Minibinder designs against a DUF192 domain-containing protein

The target is a DUF192 domain-containing protein from Eubacteriales.

Target sequence: MDTADGGEYMILVNKSTGSVIADQVEVAESFARRLRGLMGRGSFPEGSALVLEPCRQVHTFFMRFPIDVIFVNGRGAVLHVMTDVPPRRISPYVRGAQKVVELPAGTLIATDLGKDHILQLIEREG

Starting binder sequence: NKRFRRNVKKFKKLLKKRKNKEIKKEARKIFRKIIKVVEKVKKGADKEEILEDIEEVLEDLLEFDDADLGEILFNVLLAYLVDYLNQ

Computed backbone of the complex, before any changes:
């Protein structure tokens, strides 16, 4: 079973503000991993993120908790945000998106995310 | 639905190029399940029944051994159902 490609201590930052959005980041690139996403997990703790790439549309089937979702283009610019997405839903298809970031529900309320902010995955040295 | 029709055409074209009979057989089975879901939506079937059928398709796709055909089938499913599930 393929695991997330970002097992190298990746963190997700809002480059526009300097804030850290998540520090336990997984990346899903294969179709199977992107389709599976967070299905079947019992929890998705604060500080976690799953980045699906390439991706323009997501689902929450077999989810056991709600999530926050960010759609970004190839530069990491925020195109669309969805908060508190319940299980058994399909997102809109977001034209121009290249990555989708899935976060624990409530993360975006606690963050300084704004339209067109640039998000970046960086490697933590430490 | 334009994206639905486009993805169905892509599916049929790619399916013709595959030589593995087991892959083709399973792909056709998944496609028929997707079409059945679409028909149930059109007929106003029970929403829980539709949701369960969607989940069955997703389980089949997770076990399907052709990523390109699998992704096209997934896109066929999503293109039709997004408005239904979010309304």

All structures and binding outcomes here are computed predictions, not measurements.

E55W/E71S/F74Y makes predicted binding much weaker. Binder E55, in helix 3, loses its salt bridge to target R88, and E71, in helix 4, loses its bridge to target R34. Binder Y74 keeps the phenylalanine's contacts with target F31, L35 and H59, so the missing charge pairs are the likelier cause.

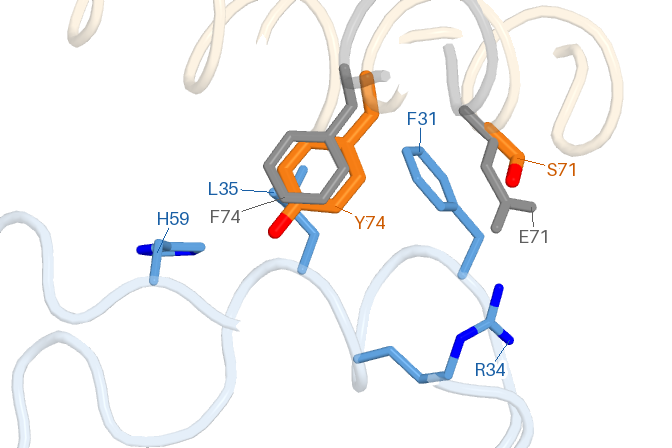
F74Y and E71S near target F31, R34, L35 and H59, with old side chains gray, new ones orange and target residues blue. Only one of the repeated predictions is pictured each time, with dashes for its possible hydrogen bonds; a bond that most other predictions lack is treated as absent in the text.

For the V82G mutant, the modelled interface binds better. The valine in binder helix 4 rests against target I90, whereas glycine only grazes Q57, I90 and S91. Removing the side chain may let the helix settle against this target loop. V82G enters the parent sequence.

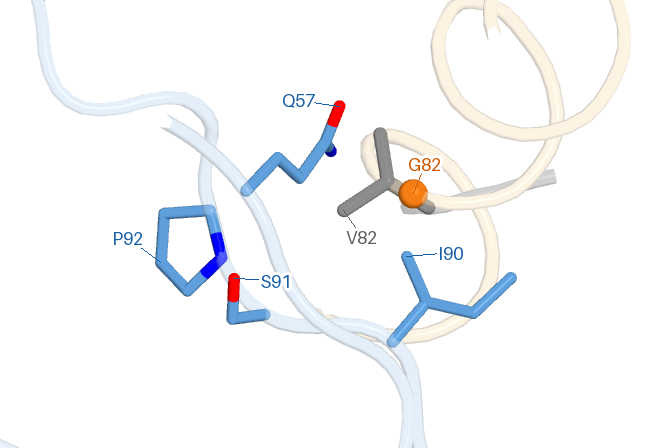
V82G beside target Q57, I90, S91 and P92.

Swapping in R3K/E55Q/L58F is expected to leave a much weaker binder. In helix 1, K3 loses the arginine's hydrogen bond to target Q57 and its contact with Y93. Neutral Q55 gives up target F61 and the R88 salt bridge. Binder F58 reaches more of the target, adding L35, M39 and H59, but this apparently does not compensate.

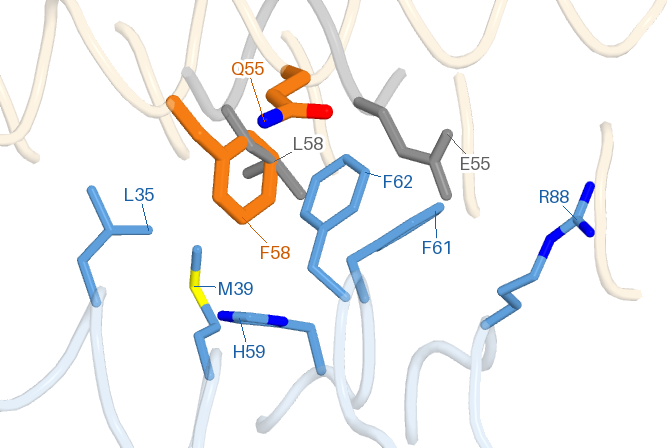
L58F and E55Q with target L35, M39, H59, F61, F62 and R88.

Mutant E48D/E59R/E71V is predicted to lower affinity. The shorter D48 in binder helix 3 no longer bridges to target R88, and V71 retains target F31 but cannot pair with R34. Binder R59 still lies against target F62. Lost charge pairing is again a plausible explanation.

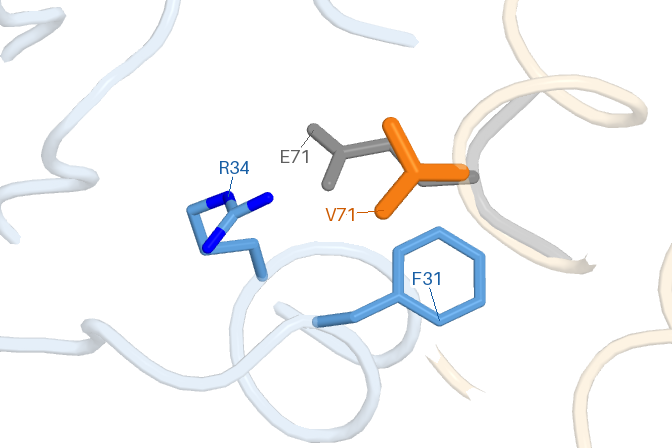
E71V next to target F31 and R34.

The binder bearing L61T/F74P/L78Q falls far below the parent sequence in predicted binding. Binder T61 gains contact with target L35, and Q78 forms a backbone hydrogen bond with target Q57. However, P74 loses target H59, and a proline, lacking an amide hydrogen, may also distort helix 4.

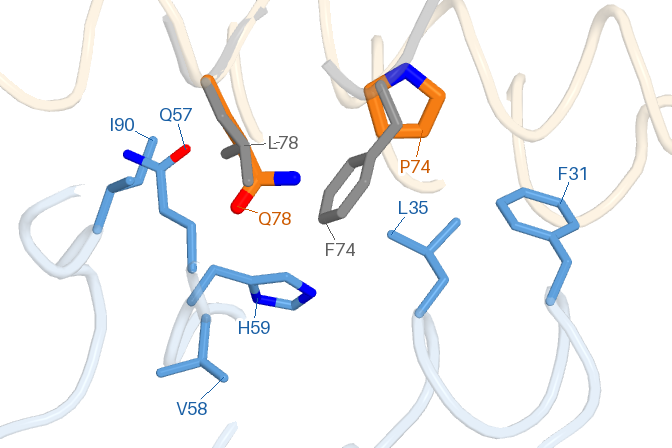
L78Q and F74P among target F31, L35, Q57, H59 and I90.

K36N/L51Y/L81A has essentially no computed effect on binding. Binder position 36, in helix 2, is off the interface, and position 81 only brushes target I90 with either side chain. Binder Y51 meets target F61 and R88 as leucine does, suggesting room for a ring there. The parent sequence stays as it is.

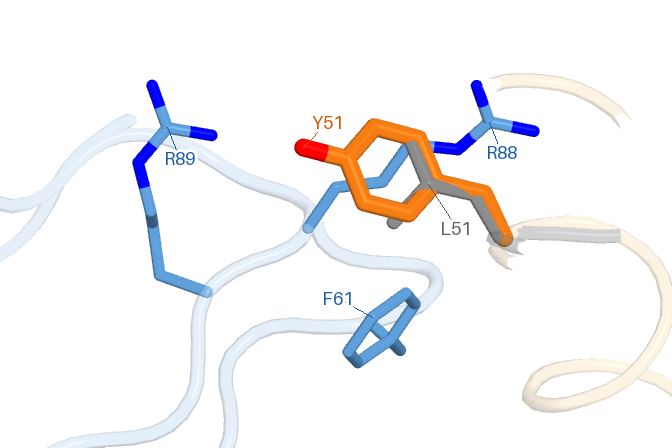
L51Y beside target F61 and R88.

E71L makes binding weaker in the prediction. The binder's leucine still touches target F31, but the salt bridge to R34 is gone. With no other change to confuse matters, this suggests that greasy contact alone cannot replace the acid.

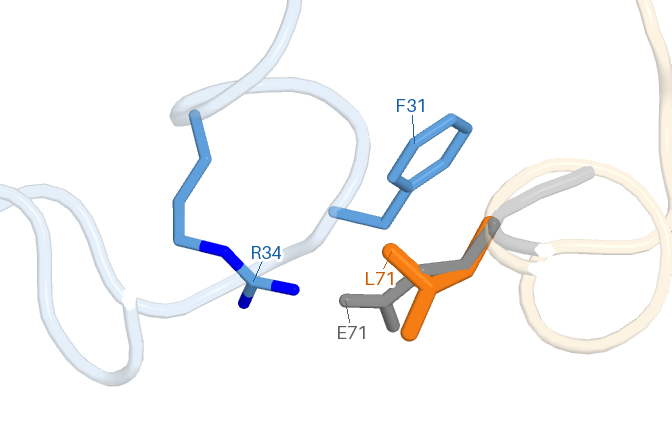
E71L with target F31 and R34.

For L58D/L61V/L62M, the predicted interface is far worse, and the binder cannot be placed on the target with confidence. In the parent sequence, binder L58 lies against target F61 and F62, and binder L62 against L35, R36 and M39. Burying an aspartate among aromatic rings would be costly, but without a reliable structure that remains a guess.

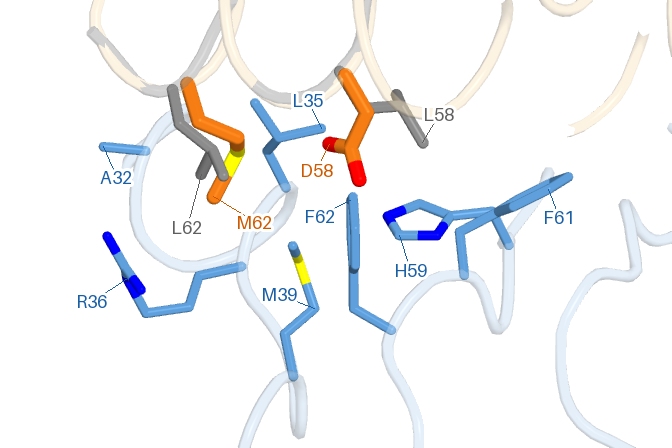
L58D and L62M laid onto the parent sequence's pose, near target L35, R36, M39, F61 and F62.

Introducing L51F/E55L/N86L should, by the model, leave a much weaker binder. Binder F51 keeps target F61 and R88, while L55 loses them and holds only F62. Near the end of helix 4, L86 cannot make the asparagine's hydrogen bond to the backbone of target I90. Either polar loss could be responsible.

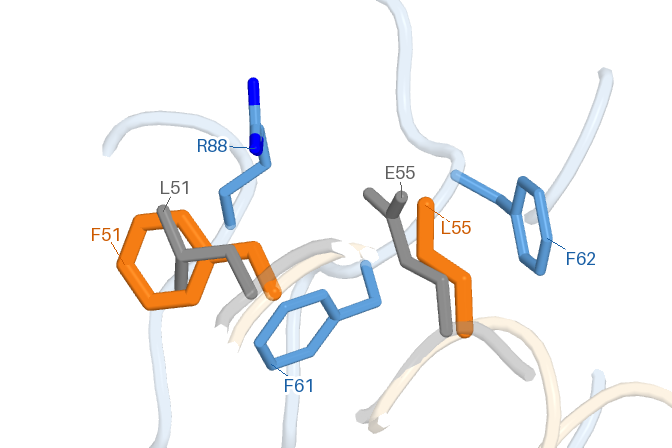
E55L and L51F facing target F61, F62 and R88.

Mutant E56D/E59L/F74Y is predicted to enhance affinity. Binder position 56 stays out of contact, L59 replaces glutamate against target F62, and Y74 keeps target F31, L35 and H59. Leucine may suit the aromatic face better than an acid does, but the contacts do not reveal which change helps. All three join V82G in the parent sequence.

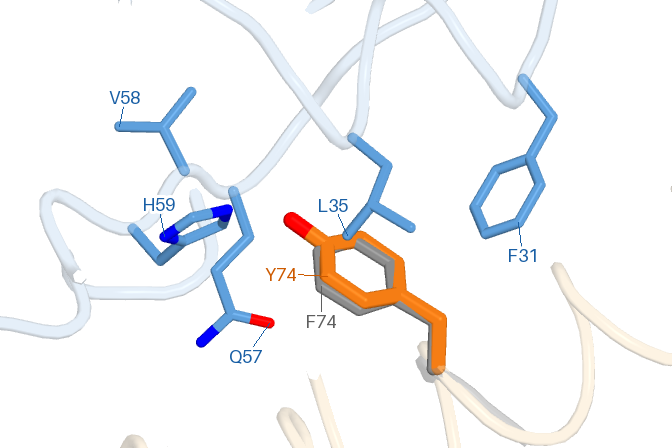
F74Y with target F31, L35, Q57 and H59.

The binder bearing E22K performs like the parent sequence in the model. Neither side chain at this helix 2 position makes lasting contact with the target, which probably explains why reversing the charge matters so little. The change is not kept.

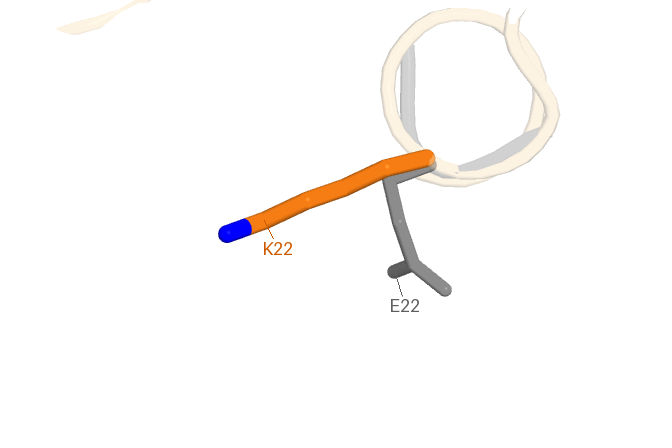
E22K, with no target residue close enough to be drawn.

R3N/L58F/Y74N is unfavorable for predicted binding. Binder N3 scarcely reaches target Y93, and the small, polar N74 keeps F31 but loses L35 and H59. Binder F58 picks up those same residues, and L78 gains a backbone hydrogen bond with target Q57, yet these gains do not seem to make up the difference.

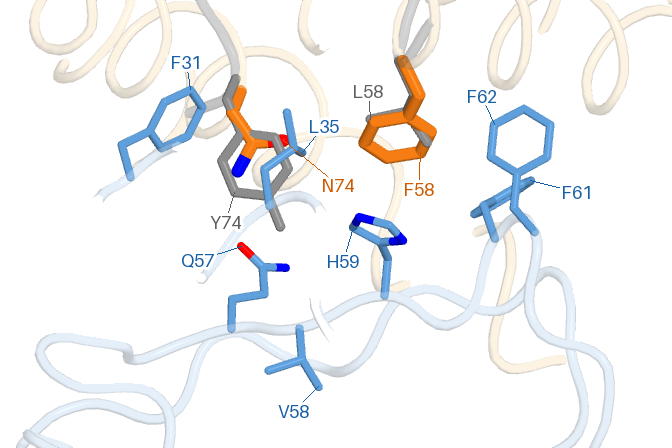
L58F and Y74N among target F31, L35, H59, F61 and F62.

E52D/G70Y/G82Y makes modelled binding much weaker. Binder D52 gains a salt bridge to target R88, and position 70 remains at the fringe of target F31. Binder Y82 presses against target I90, S91 and P92, while N86 loses touch with P92. Given the earlier benefit of glycine over valine, crowding at position 82 is the natural suspect.

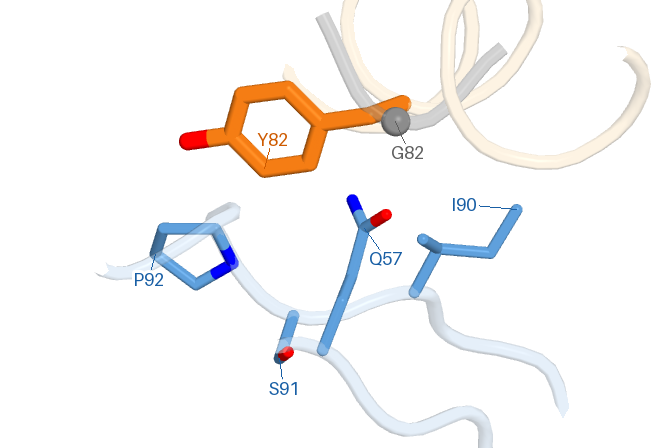
G82Y against target Q57, I90, S91 and P92.

For the Y74L mutant, the computed interface binds about as well as before. The binder's leucine keeps target F31 and L35 but loses H59, and N86 slips off target P92. An aromatic ring therefore seems optional if hydrophobic bulk remains. The parent sequence retains Y74.

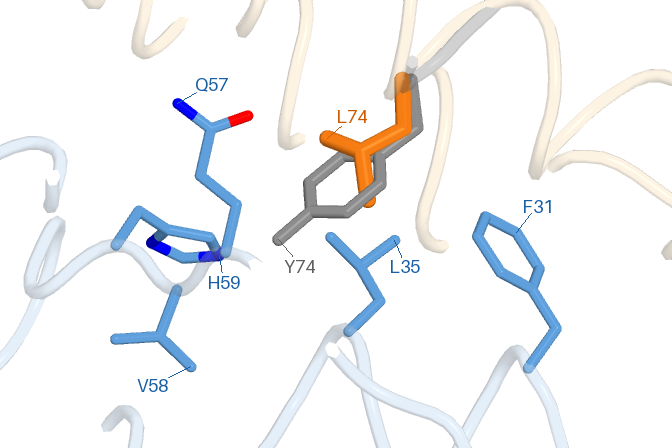
Y74L near target F31, L35 and H59.

Swapping in E55T/L61V/E71Y is predicted to leave a much weaker binder. Binder T55 has only slight contact with target F61 and F62 and no bridge to R88, while Y71 keeps F31 but loses R34. Binder V61 and L58 gain some packing, apparently too little to offset the lost salt bridges.

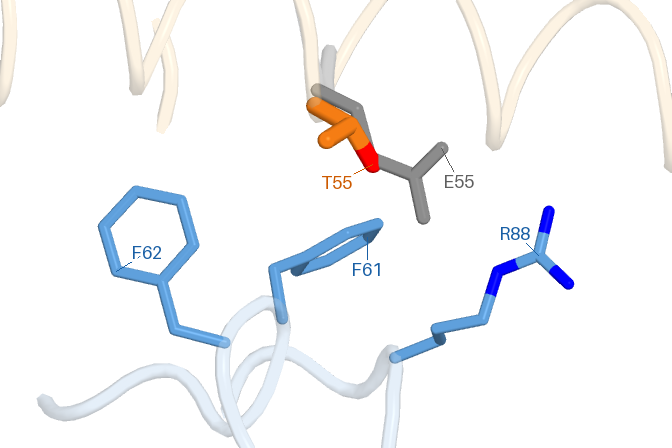
E55T with target F61, F62 and R88.

Mutant L59G/L62K/L85H lowers the expected affinity. Binder G59 nearly lets go of target F62, and K62 trades leucine's contacts with target L35, R36 and M39 for a positive charge close to R36. Binder H85 loses target F61 and most of its hold on I90. Lost hydrophobic contact and charge repulsion may both contribute.

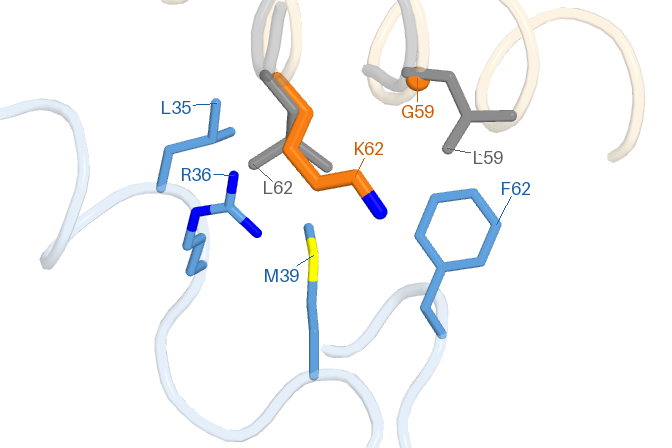
L62K and L59G near target L35, R36, M39 and F62.

The binder bearing E71D roughly matches the parent sequence in predicted binding. Although shorter, aspartate preserves the contact with target F31 and the salt bridge to R34. Set beside E71L, this points to charge as the important property. The parent sequence keeps E71.

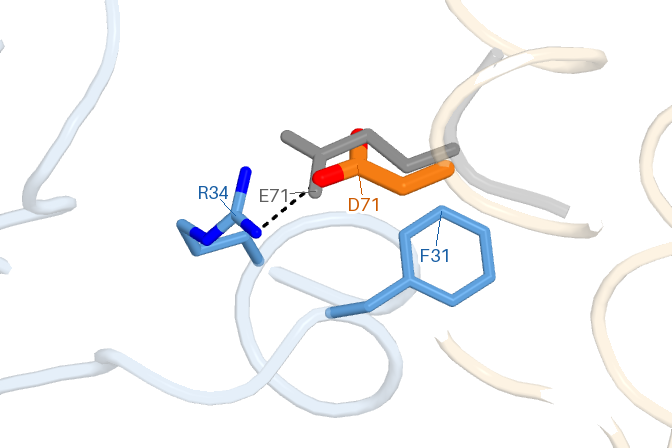
E71D beside target F31 and R34.

The best design overall carries E56D/E59L/F74Y/V82G. It has a confidently modelled interface and is predicted to bind far better than the starting binder.

Final binder sequence: NKRFRRNVKKFKKLLKKRKNKEIKKEARKIFRKIIKVVEKVKKGADKEEILEDIEDVLLDLLEFDDADLGEILYNVLLAYLGDYLNQ

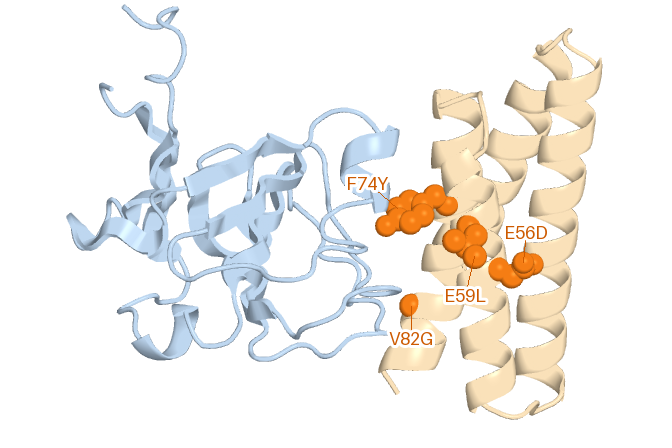
The whole final complex, with the target pale blue, the binder pale orange and side chains that differ from the start as orange spheres.

The predictions favor a binder whose helices 3 and 4 cover the target's hydrophobic residues and pair acids with its arginines. Binder position 71 should be glutamate or aspartate, facing target R34. Binder E55 and E48 pair with target R88 and are best retained. Every mutant that replaces E55 fares much worse, although each carries other changes too.

Around target F61, F62, L35, M39 and I90, the favored design places binder L51, I54, L58, L59, L62, L78 and L85, with tyrosine apparently tolerated at 51. Binder position 74 suits tyrosine or leucine against target F31 and L35, and position 82 does best as glycine beside the target's I90 loop. Binder R3, on target Y93, and N86, bonded to the I90 backbone, also look worth keeping.

The predictions argue against neutralizing binder position 71 and, on evidence from combined changes, against an acid at 58, a positive charge at 62, proline or a small polar residue at 74, and a bulky ring at 82. Added packing repeatedly fails to rescue mutants that lose a salt bridge.